# Mutations in a helical minibinder against a bacterial protein tyrosine phosphatase

The target was a bacterial protein tyrosine phosphatase, a type of enzyme that removes phosphate from tyrosine residues.

Target sequence: MDLDRLHHHGTLDDSRRGDPPRRVTPGRREAGAVIRVLVVCTGNTCRSPLAEALLRRTIEETGRTDIAVTSAGTGAWDGAPASEGSYLVALEHGLDLSAHRARLLTRAMVEESQLVLTMSRTHLARVRELGGAGRAHLLGEFSGFTGARGEIDDPFGGDLEEYRATLKTLAGIMRAVVARLNGSTPS

Starting binder sequence: MSPETQEELLALLREAYEAMSAAFRLARAEYKRSGGKSLSKATLRTLKDGVSDIMEAHGYVKEARAQ

Predicted starting complex, target first:
Amino acid sequence: MDLDRLHHHGTLDDSRRGDPPRRVTPGRREAGAVIRVLVVCTGNTCRSPLAEALLRRTIEETGRTDIAVTSAGTGAWDGAPASEGSYLVALEHGLDLSAHRARLLTRAMVEESQLVLTMSRTHLARVRELGGAGRAHLLGEFSGFTGARGEIDDPFGGDLEEYRATLKTLAGIMRAVVARLNGSTPS
Amino acid sequence: MSPETQEELLALLREAYEAMSAAFRLARAEYKRSGGKSLSKATLRTLKDGVSDIMEAHGYVKEARAQ
């Protein structure tokens, strides 16, 4: 476990002026309007943890604080960690997936999301079945990527080079996704 | 579907997932060991698709509602 995984302490100290402790509300999200983007694959261990981390970092680099990125899998086993391949290639790119825990895609997750980005047409169909029509897109098509008919291949069972190729494709796609979210000129 | 039936299906699907995943990992190791001489890439792809299919079935059963 890397010490950099922990944020530097002090943010609460800087905001304190002797106020009494606030009651923590379980399950509460960020205050104010938040655009929720959900990234979906099958297991939520290979592709979507990478996509989530890449998209979140790219959004942060633009200074936006109003977009929340999460991920889930159409067949995920809750609590599963990111695959070793995804963890390793993410680390090579300065992203730490050690805290990732897989989540099974639910109707509630789809309903609360303003945008759902899927790796394959099978995932897209499932999201639509769960009420996501009109908000769900094939990630490649949403970003203007035309390779592999807009789908992102599953690196499961592949070697590390296959995971690196997947990350490279996702990184390029995520920049286009953020540009579209920011209302940038179409690419 | 009753909660009891759903629970039994999920348990069986978990067992199937574990067995198929083990079969896939073993087949992949044999493919690497033999340089593809004793197993084909098509066999590996079929086993990988099987794992994915079991996972999808798990997702559908988990989201199913009681009648």
């Amino acid at each position: 476990m890397d010490l950099d995984r922990l944020h530097h302490h002090g943010t609460l100290d800087d905001s304190r002026r002797g106020d009494p402790p606030r009651r923590v509300t379980p399950g509460r999200r960020e205050a104010g309007a938040v655009i929720r983007v959900l990234v979906v694959c099958t297991g939520n261990t290979c592709r979507s943890p990478l996509a989530e981390a890449l998209l979140r970092r790219t959004i942060e680099e633009t200074g936006r604080t109003d977009i929340a990125v999460t991920s889930a899998g159409t067949g995920a086993w809750d609590g599963a960690p990111a695959s070793e391949g995804s963890y390793l290639v993410a680390l090579e790119h300065g992203l730490d997936l050690s805290a990732h825990r897989a989540r099974l895609l639910t109707r509630a997750m789809v309903e609360e999301s303003q945008l759902v980005l899927t790796m394959s047409r099978t995932h897209l169909a499932r999201v639509r079945e769960l009420g996501g029509a009109g908000r769900a897109h094939l990630l490649g098509e949403f970003s203007g990527f035309t390779g592999a008919r807009g789908e992102i291949d599953d690196p499961f069972g592949g070697d590390l080079e296959e995971y690196r190729a997947t990350l490279k494709t996702l990184a390029g796609i995520m920049r286009a996704v953020v540009a579209r979210l920011n209302g940038s000129t179409p690419s | 579907m009753s909660p009891e039936t759903q629970e039994e299906l999920l348990a069986l699907l978990r067992e199937a997932y574990e067995a198929m995943s083990a079969a896939f990992r073993l087949a992949r190791a044999e493919y690497k060991r033999s340089g593809g001489k004793s197993l084909s890439k098509a066999t590996l792809r079929t086993l990988k698709d099987g794992v994915s299919d079991i996972m999808e079935a798990h997702g559908y059963v988990k989201e199913a509602r009681a009648q």

The site comprised target loops around T42, T74 to D78, L104 to T106 and D153 to D159, with helical residues including R107, R126, E129 and E162. The 67-residue binder faced it with two helices. All structures and outcomes came from computational prediction of the interface, and none was confirmed by experiment. Mutated positions always refer to the binder.

## 1. Positions 28, 56, 60 and 63

The first variant combined R to I at position 28, E to R at 56, Y to E at 60 and E to K at 63. On the target, the original residues touched G157, T74, the R126 and E129 pair, and T106, respectively. The variant came out far behind the starting design in the prediction and could not be placed reliably. Losing the hydrogen bonds to target T74 and E129 may have contributed, but no mutation was isolated.

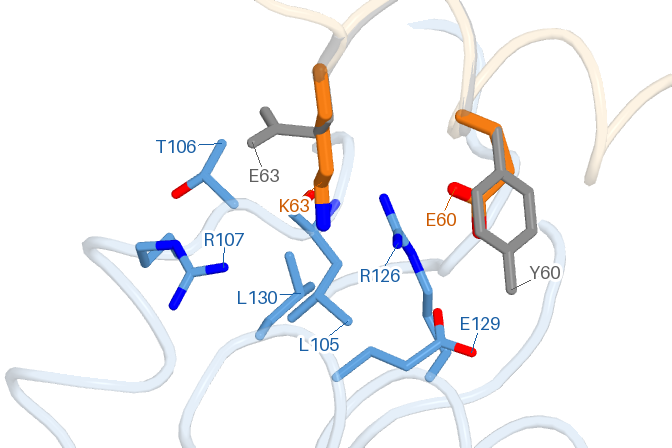
E to K at position 63 and Y to E at 60, overlaid on the earlier pose, with old side chains gray, new ones orange and target L105, T106, R107, R126, E129 and L130 blue. Throughout, dashed lines are the polar contacts of just the one model drawn; the discussion ignores those that don't recur across predictions.

## 2. Positions 13, 24, 52 and 65

The mutations were L to T at position 13, F to K at 24, S to T at 52 and R to I at 65. Binder F24 had rested against target F156 and G157, L13 and S52 had grazed target W77 and T42, and R65 had lain near the like-charged target R107. By the model, this variant was less likely to bind, and its placement was uncertain. Lost aromatic packing at position 24 was one possible cause.

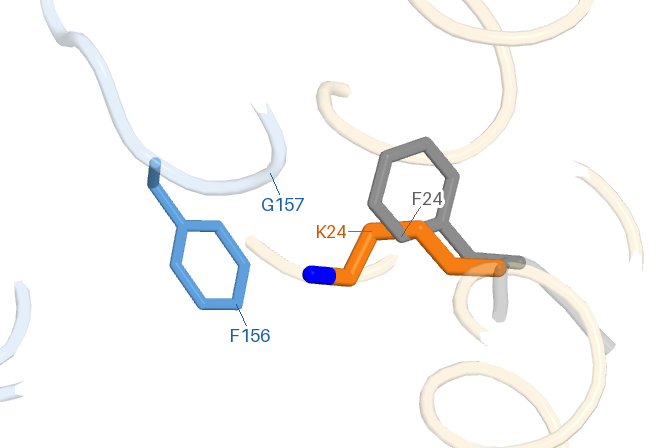
F to K at position 24, with target F156 and G157.

## 3. Positions 24 and 25

In the first helix, F to Y at position 24 was paired with R to L at 25. The phenylalanine had contacted target F156 and G157, while the arginine had no consistent partner. The pair came out ahead in the prediction and became the best design so far.

Binder Y24 packed against target F156 and hydrogen-bonded to its backbone, and L25 reached target G157. Binder R65 also no longer sat near target R107. Tyrosine plausibly suited this loop by offering both a ring and a hydroxyl, although either mutation could have supplied the gain.

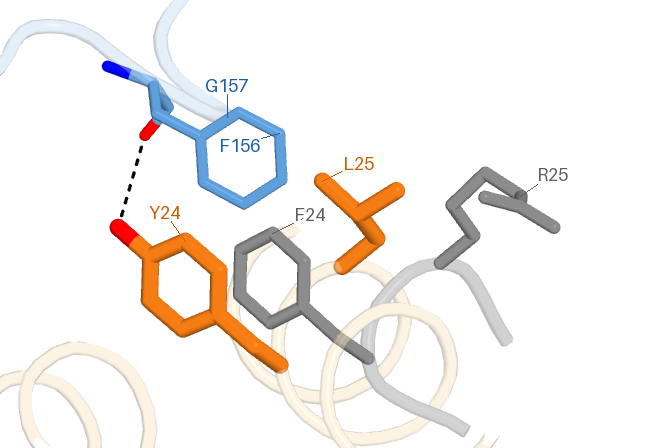
F to Y at position 24 and R to L at 25, with target F156 and G157.

## 4. Position 59

G to Q at position 59 changed a second-helix residue that lightly touched target T74, G75 and L104. The variant was far less likely to bind, by the model, and no dependable pose emerged. Glycine probably allowed a close approach to these loops that left no room for glutamine.

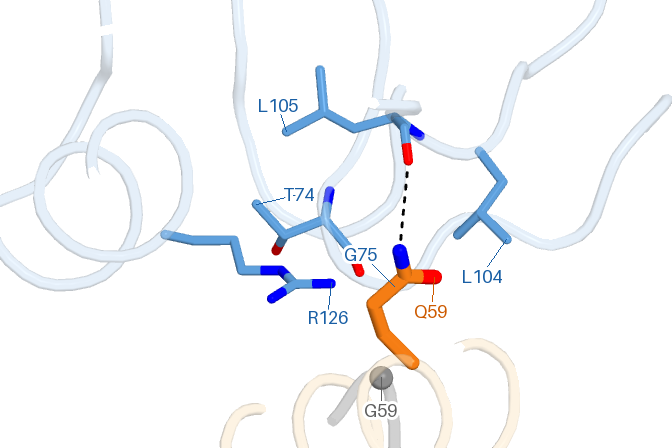
G to Q at position 59, with target T74, G75, L104, L105 and R126.

## 5. Positions 24, 52, 55 and 58

This variant carried Y to L at position 24, S to K at 52, M to F at 55 and H to Q at 58. The tyrosine had engaged target F156, and the serine had brushed target T42. The methionine had lain against target T42 and G75, and the histidine against target W77, with a hydrogen bond to the G75 backbone. The prediction put the variant far behind, without a trustworthy placement. Crowding near target T42 and loss of the tyrosine were both plausible causes.

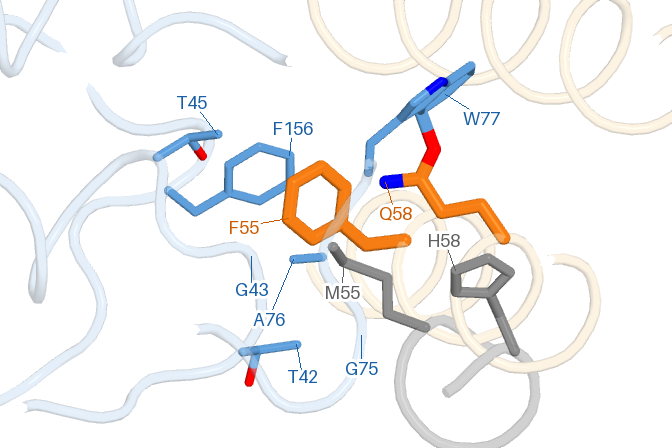
M to F at position 55 and H to Q at 58, with target residues including T42, G75, W77 and F156.

## 6. Position 25

L to M at position 25 replaced a side chain resting on target G157. The prediction was essentially unchanged, and leucine was kept. Methionine made the same contact, suggesting that either hydrophobic residue served, although binder K48 lost a salt bridge to target D153.

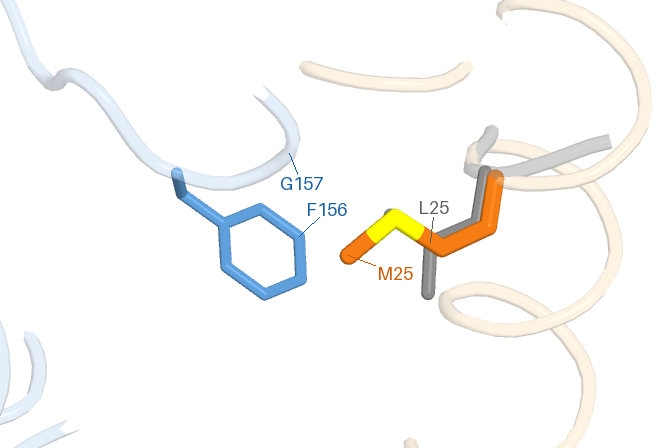
L to M at position 25, with target F156 and G157.

## 7. Positions 24 and 62

Y to R at position 24 and K to L at 62 altered residues that touched target F156 and L104, respectively. By the model, the variant was much less likely to bind. Its pose was too uncertain to read contacts from. As in variant 2, a positive side chain may have been a poor substitute for the ring at 24, but position 62 could also have mattered.

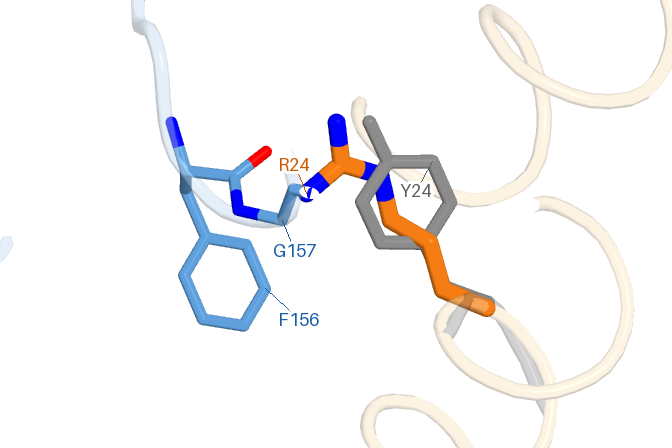
Y to R at position 24, overlaid on the earlier pose, with target F156 and G157.

## 8. Position 58

H to E at position 58 removed a ring that lay against target W77 and hydrogen-bonded to the target G75 backbone. The variant came out about level in the prediction and was not retained. Glutamate still touched W77 but lacked the hydrogen bond, and binder M55 lost contact with G75. That bond therefore appeared dispensable.

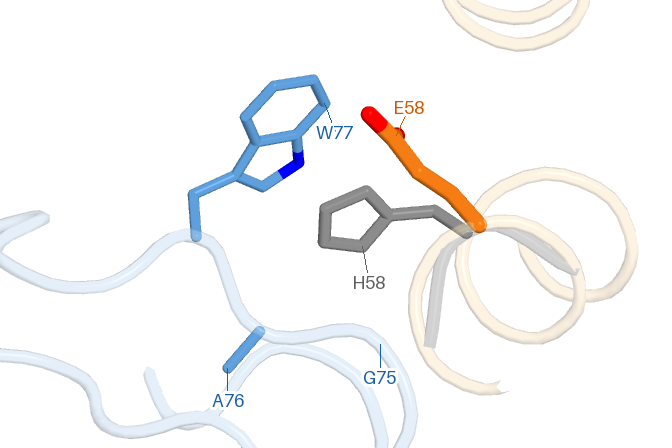
H to E at position 58, with target G75, A76 and W77.

## 9. Position 60

Y to R at position 60 replaced a residue that leaned on target R126 and hydrogen-bonded to target E129. This variant was more likely to bind, by the model, and became the best design so far. Arginine kept the packing against R126 and formed a salt bridge with E129. The attraction to the glutamate apparently outweighed the cost of bringing positive charges together.

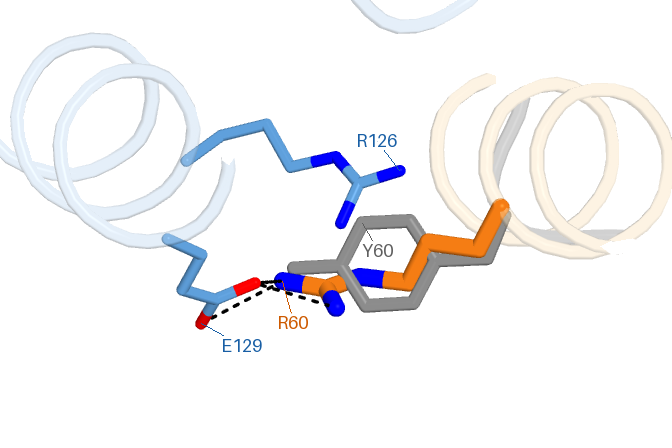
Y to R at position 60, with target R126 and E129.

## 10. Positions 48 and 60

K to R at position 48 accompanied the reversal R to Y at 60. The lysine had packed against target D154 and bonded to its backbone, while the arginine had engaged target R126 and E129. The variant fell far behind in the prediction.

Binder R48 kept the backbone bond but shifted its packing to target F156, and Y60 made a hydrogen bond to target E129 in place of the salt bridge. Undoing the previous gain probably explained part of the loss, and its size hinted at a further cost from R48.

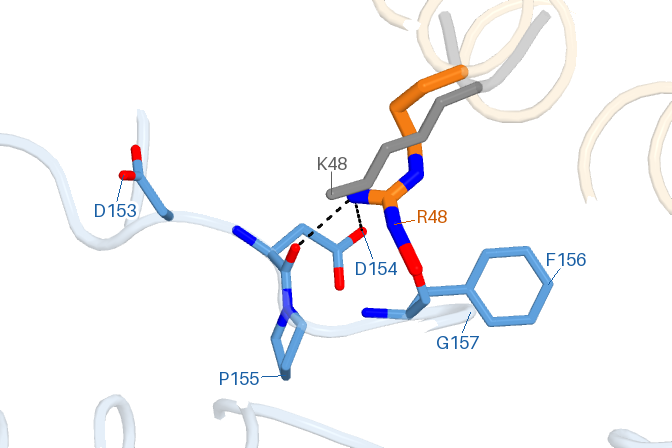
K to R at position 48, with target D153 through G157.

## 11. Position 52

S to A at position 52 removed the hydroxyl from a residue in marginal contact with target T42. The variant was about as likely to bind, by the model, and serine stayed. Alanine touched T42 just as lightly, so the hydroxyl seemed to contribute little.

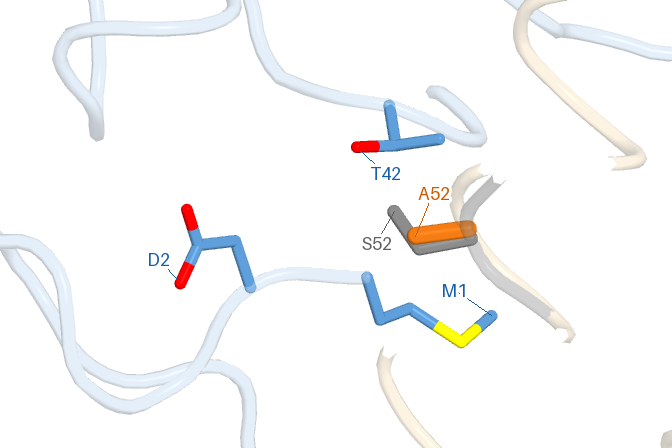
S to A at position 52, with target M1, D2 and T42.

## 12. Positions 21 and 34

S to K at position 21 was combined with S to T at 34. The first serine had grazed target F156, and the second had no stable contact. The prediction showed little difference, and the variant was set aside. Binder K21 packed against target F156, T34 still lacked a partner, and binder K62 gained a salt bridge to target D78. The added contacts brought no evident benefit.

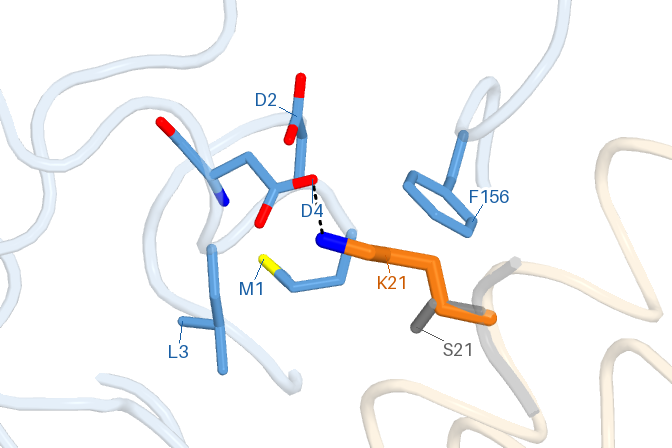
S to K at position 21, with target M1 through D4 and F156.

## 13. Positions 10, 21, 52 and 56

The mutations were L to M at position 10, S to K at 21, S to A at 52 and E to N at 56. The leucine had no regular partner, the serines had skimmed target F156 and T42, and the glutamate had hydrogen-bonded to target T74. The variant came out ahead in the prediction, and all four mutations were carried forward.

Binder N56 kept the bond to target T74, while M10 and A52 added no contacts. Binder K21 met target F156 and K62 paired with target D78, but both had done so in variant 12 without benefit. The previously untested mutations at 10 and 56, or the combination, may have been responsible; the contacts did not settle it.

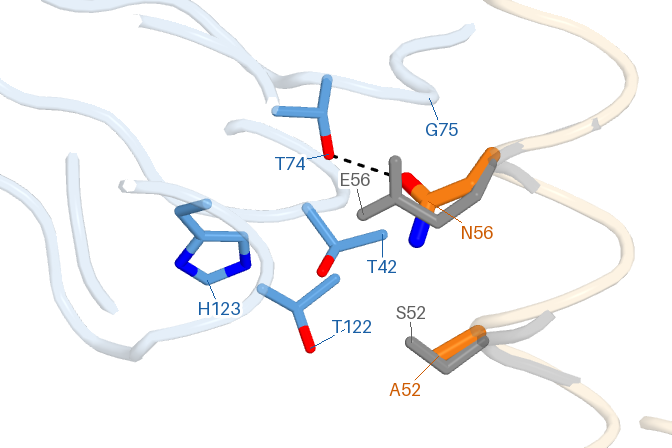
E to N at position 56 and S to A at 52, with target T42, T74, G75, T122 and H123.

## 14. Positions 17 and 55

Y to I at position 17 and M to V at 55 changed a tyrosine lying against target W77 and a methionine against target T42 and G75. By the model, binding was far less likely. Both new residues kept the same partners, so contacts alone did not explain the drop. These shorter, beta-branched side chains may have fitted less closely or suited the helices less well.

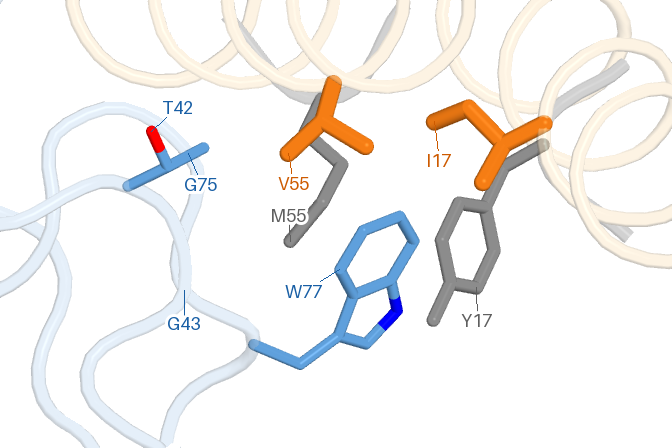
M to V at position 55 and Y to I at 17, with target T42, G43, G75 and W77.

## 15. Positions 45, 55, 60 and 62

This variant combined R to Q at position 45, M to R at 55, R to L at 60 and K to R at 62. The old residues' target partners were, in order, D153 (faintly), T42 and G75, R126 and E129, and D78 and L104. It came out far behind in the prediction.

Binder Q45 had no lasting contact, L60 lost the salt bridge to target E129, and R62 preserved the lysine's contacts. Binder R55 additionally reached target W77 and bonded to the G75 backbone, and binder V51 met target F156. The missing salt bridge and a charge at a packed position were both possible causes.

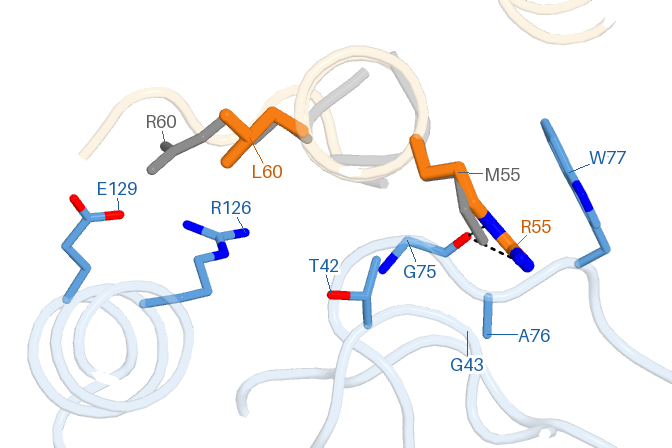
M to R at position 55 and R to L at 60, with target residues including T42, G75, W77, R126 and E129.

## 16. Position 25

L to I at position 25 altered a residue that by then only brushed target G157. The variant was roughly level in the prediction, so leucine remained. Isoleucine made no persistent contact, while binder V51 gained one with target F156. Position 25 appeared peripheral.

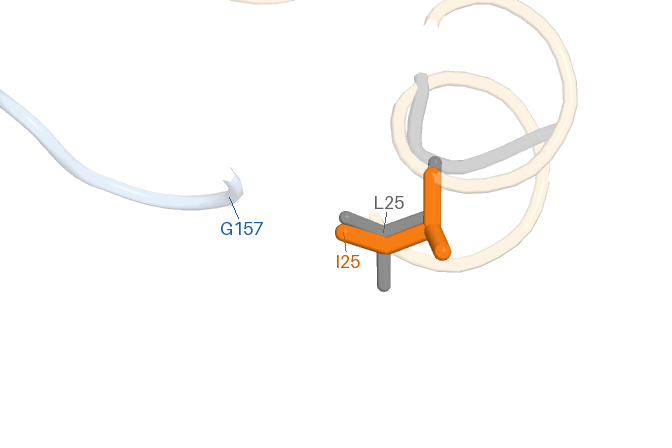
L to I at position 25, with target G157.

## 17. Position 55

M to H at position 55 changed only the residue lying against target T42 and G75. The variant was far less likely to bind, by the model. Histidine kept those contacts, added packing against target W77, and hydrogen-bonded to W77 and the G75 backbone; binder H58 also bonded to that backbone. These gains did not explain the outcome. Flexible, nonpolar methionine may have fitted better than a rigid, polar ring that is costly to bury.

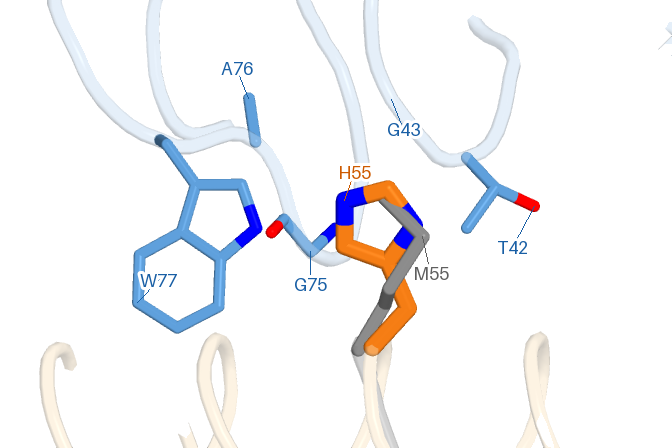
M to H at position 55, with target T42, G43, G75, A76 and W77.

## 18. Position 63

E to V at position 63 replaced a residue resting against target T106. The prediction hardly moved, and glutamate was retained. Valine touched target L104 instead, suggesting that this position tolerated different chemistries.

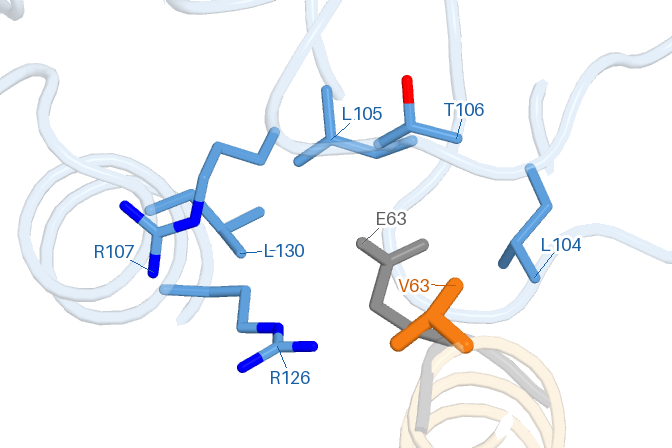
E to V at position 63, with target L104 through R107, R126 and L130.

## The final design and what the predictions favored

Variant 13 was the best overall, with a confidently modelled interface, and came out far ahead of the start in the prediction. It accumulated M10, K21, Y24, L25, A52, N56 and R60.

Final binder sequence: MSPETQEELMALLREAYEAMKAAYLLARAEYKRSGGKSLSKATLRTLKDGVADIMNAHGRVKEARAQ

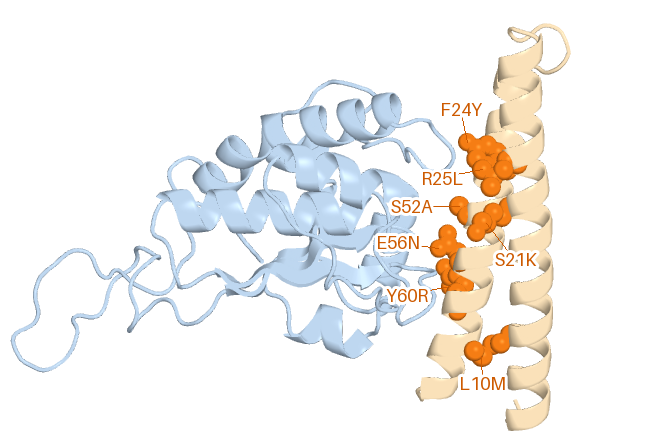
The whole final complex, with the target pale blue, the binder pale orange and side chains that differ from the start as orange spheres.

The clearest preferences came from single mutations. The predictions favored flexible, nonpolar methionine at binder position 55 against target T42 and G75, glycine at 59 where the helix approached the loops, and arginine at 60 opposite target E129.

Combined mutations gave weaker support for tyrosine at 24 against target F156, an aromatic ring at 17 against target W77, lysine at 48 by target D153 and D154, and a hydrogen-bonding residue such as asparagine at 56 by target T74. The final interface also joined binder R14 to target W77, binder R28 to target G157 and E162, and binder K62 to target D78 and L104, although none of these was tested alone. Positions 25, 52, 58 and 63 tolerated the single substitutions tried.

The predictions argued against adding bulk at 59 or placing histidine at 55, even with its extra hydrogen bonds. Less directly, they also argued against the other replacements tried for that methionine and against giving up the aromatic ring at 24.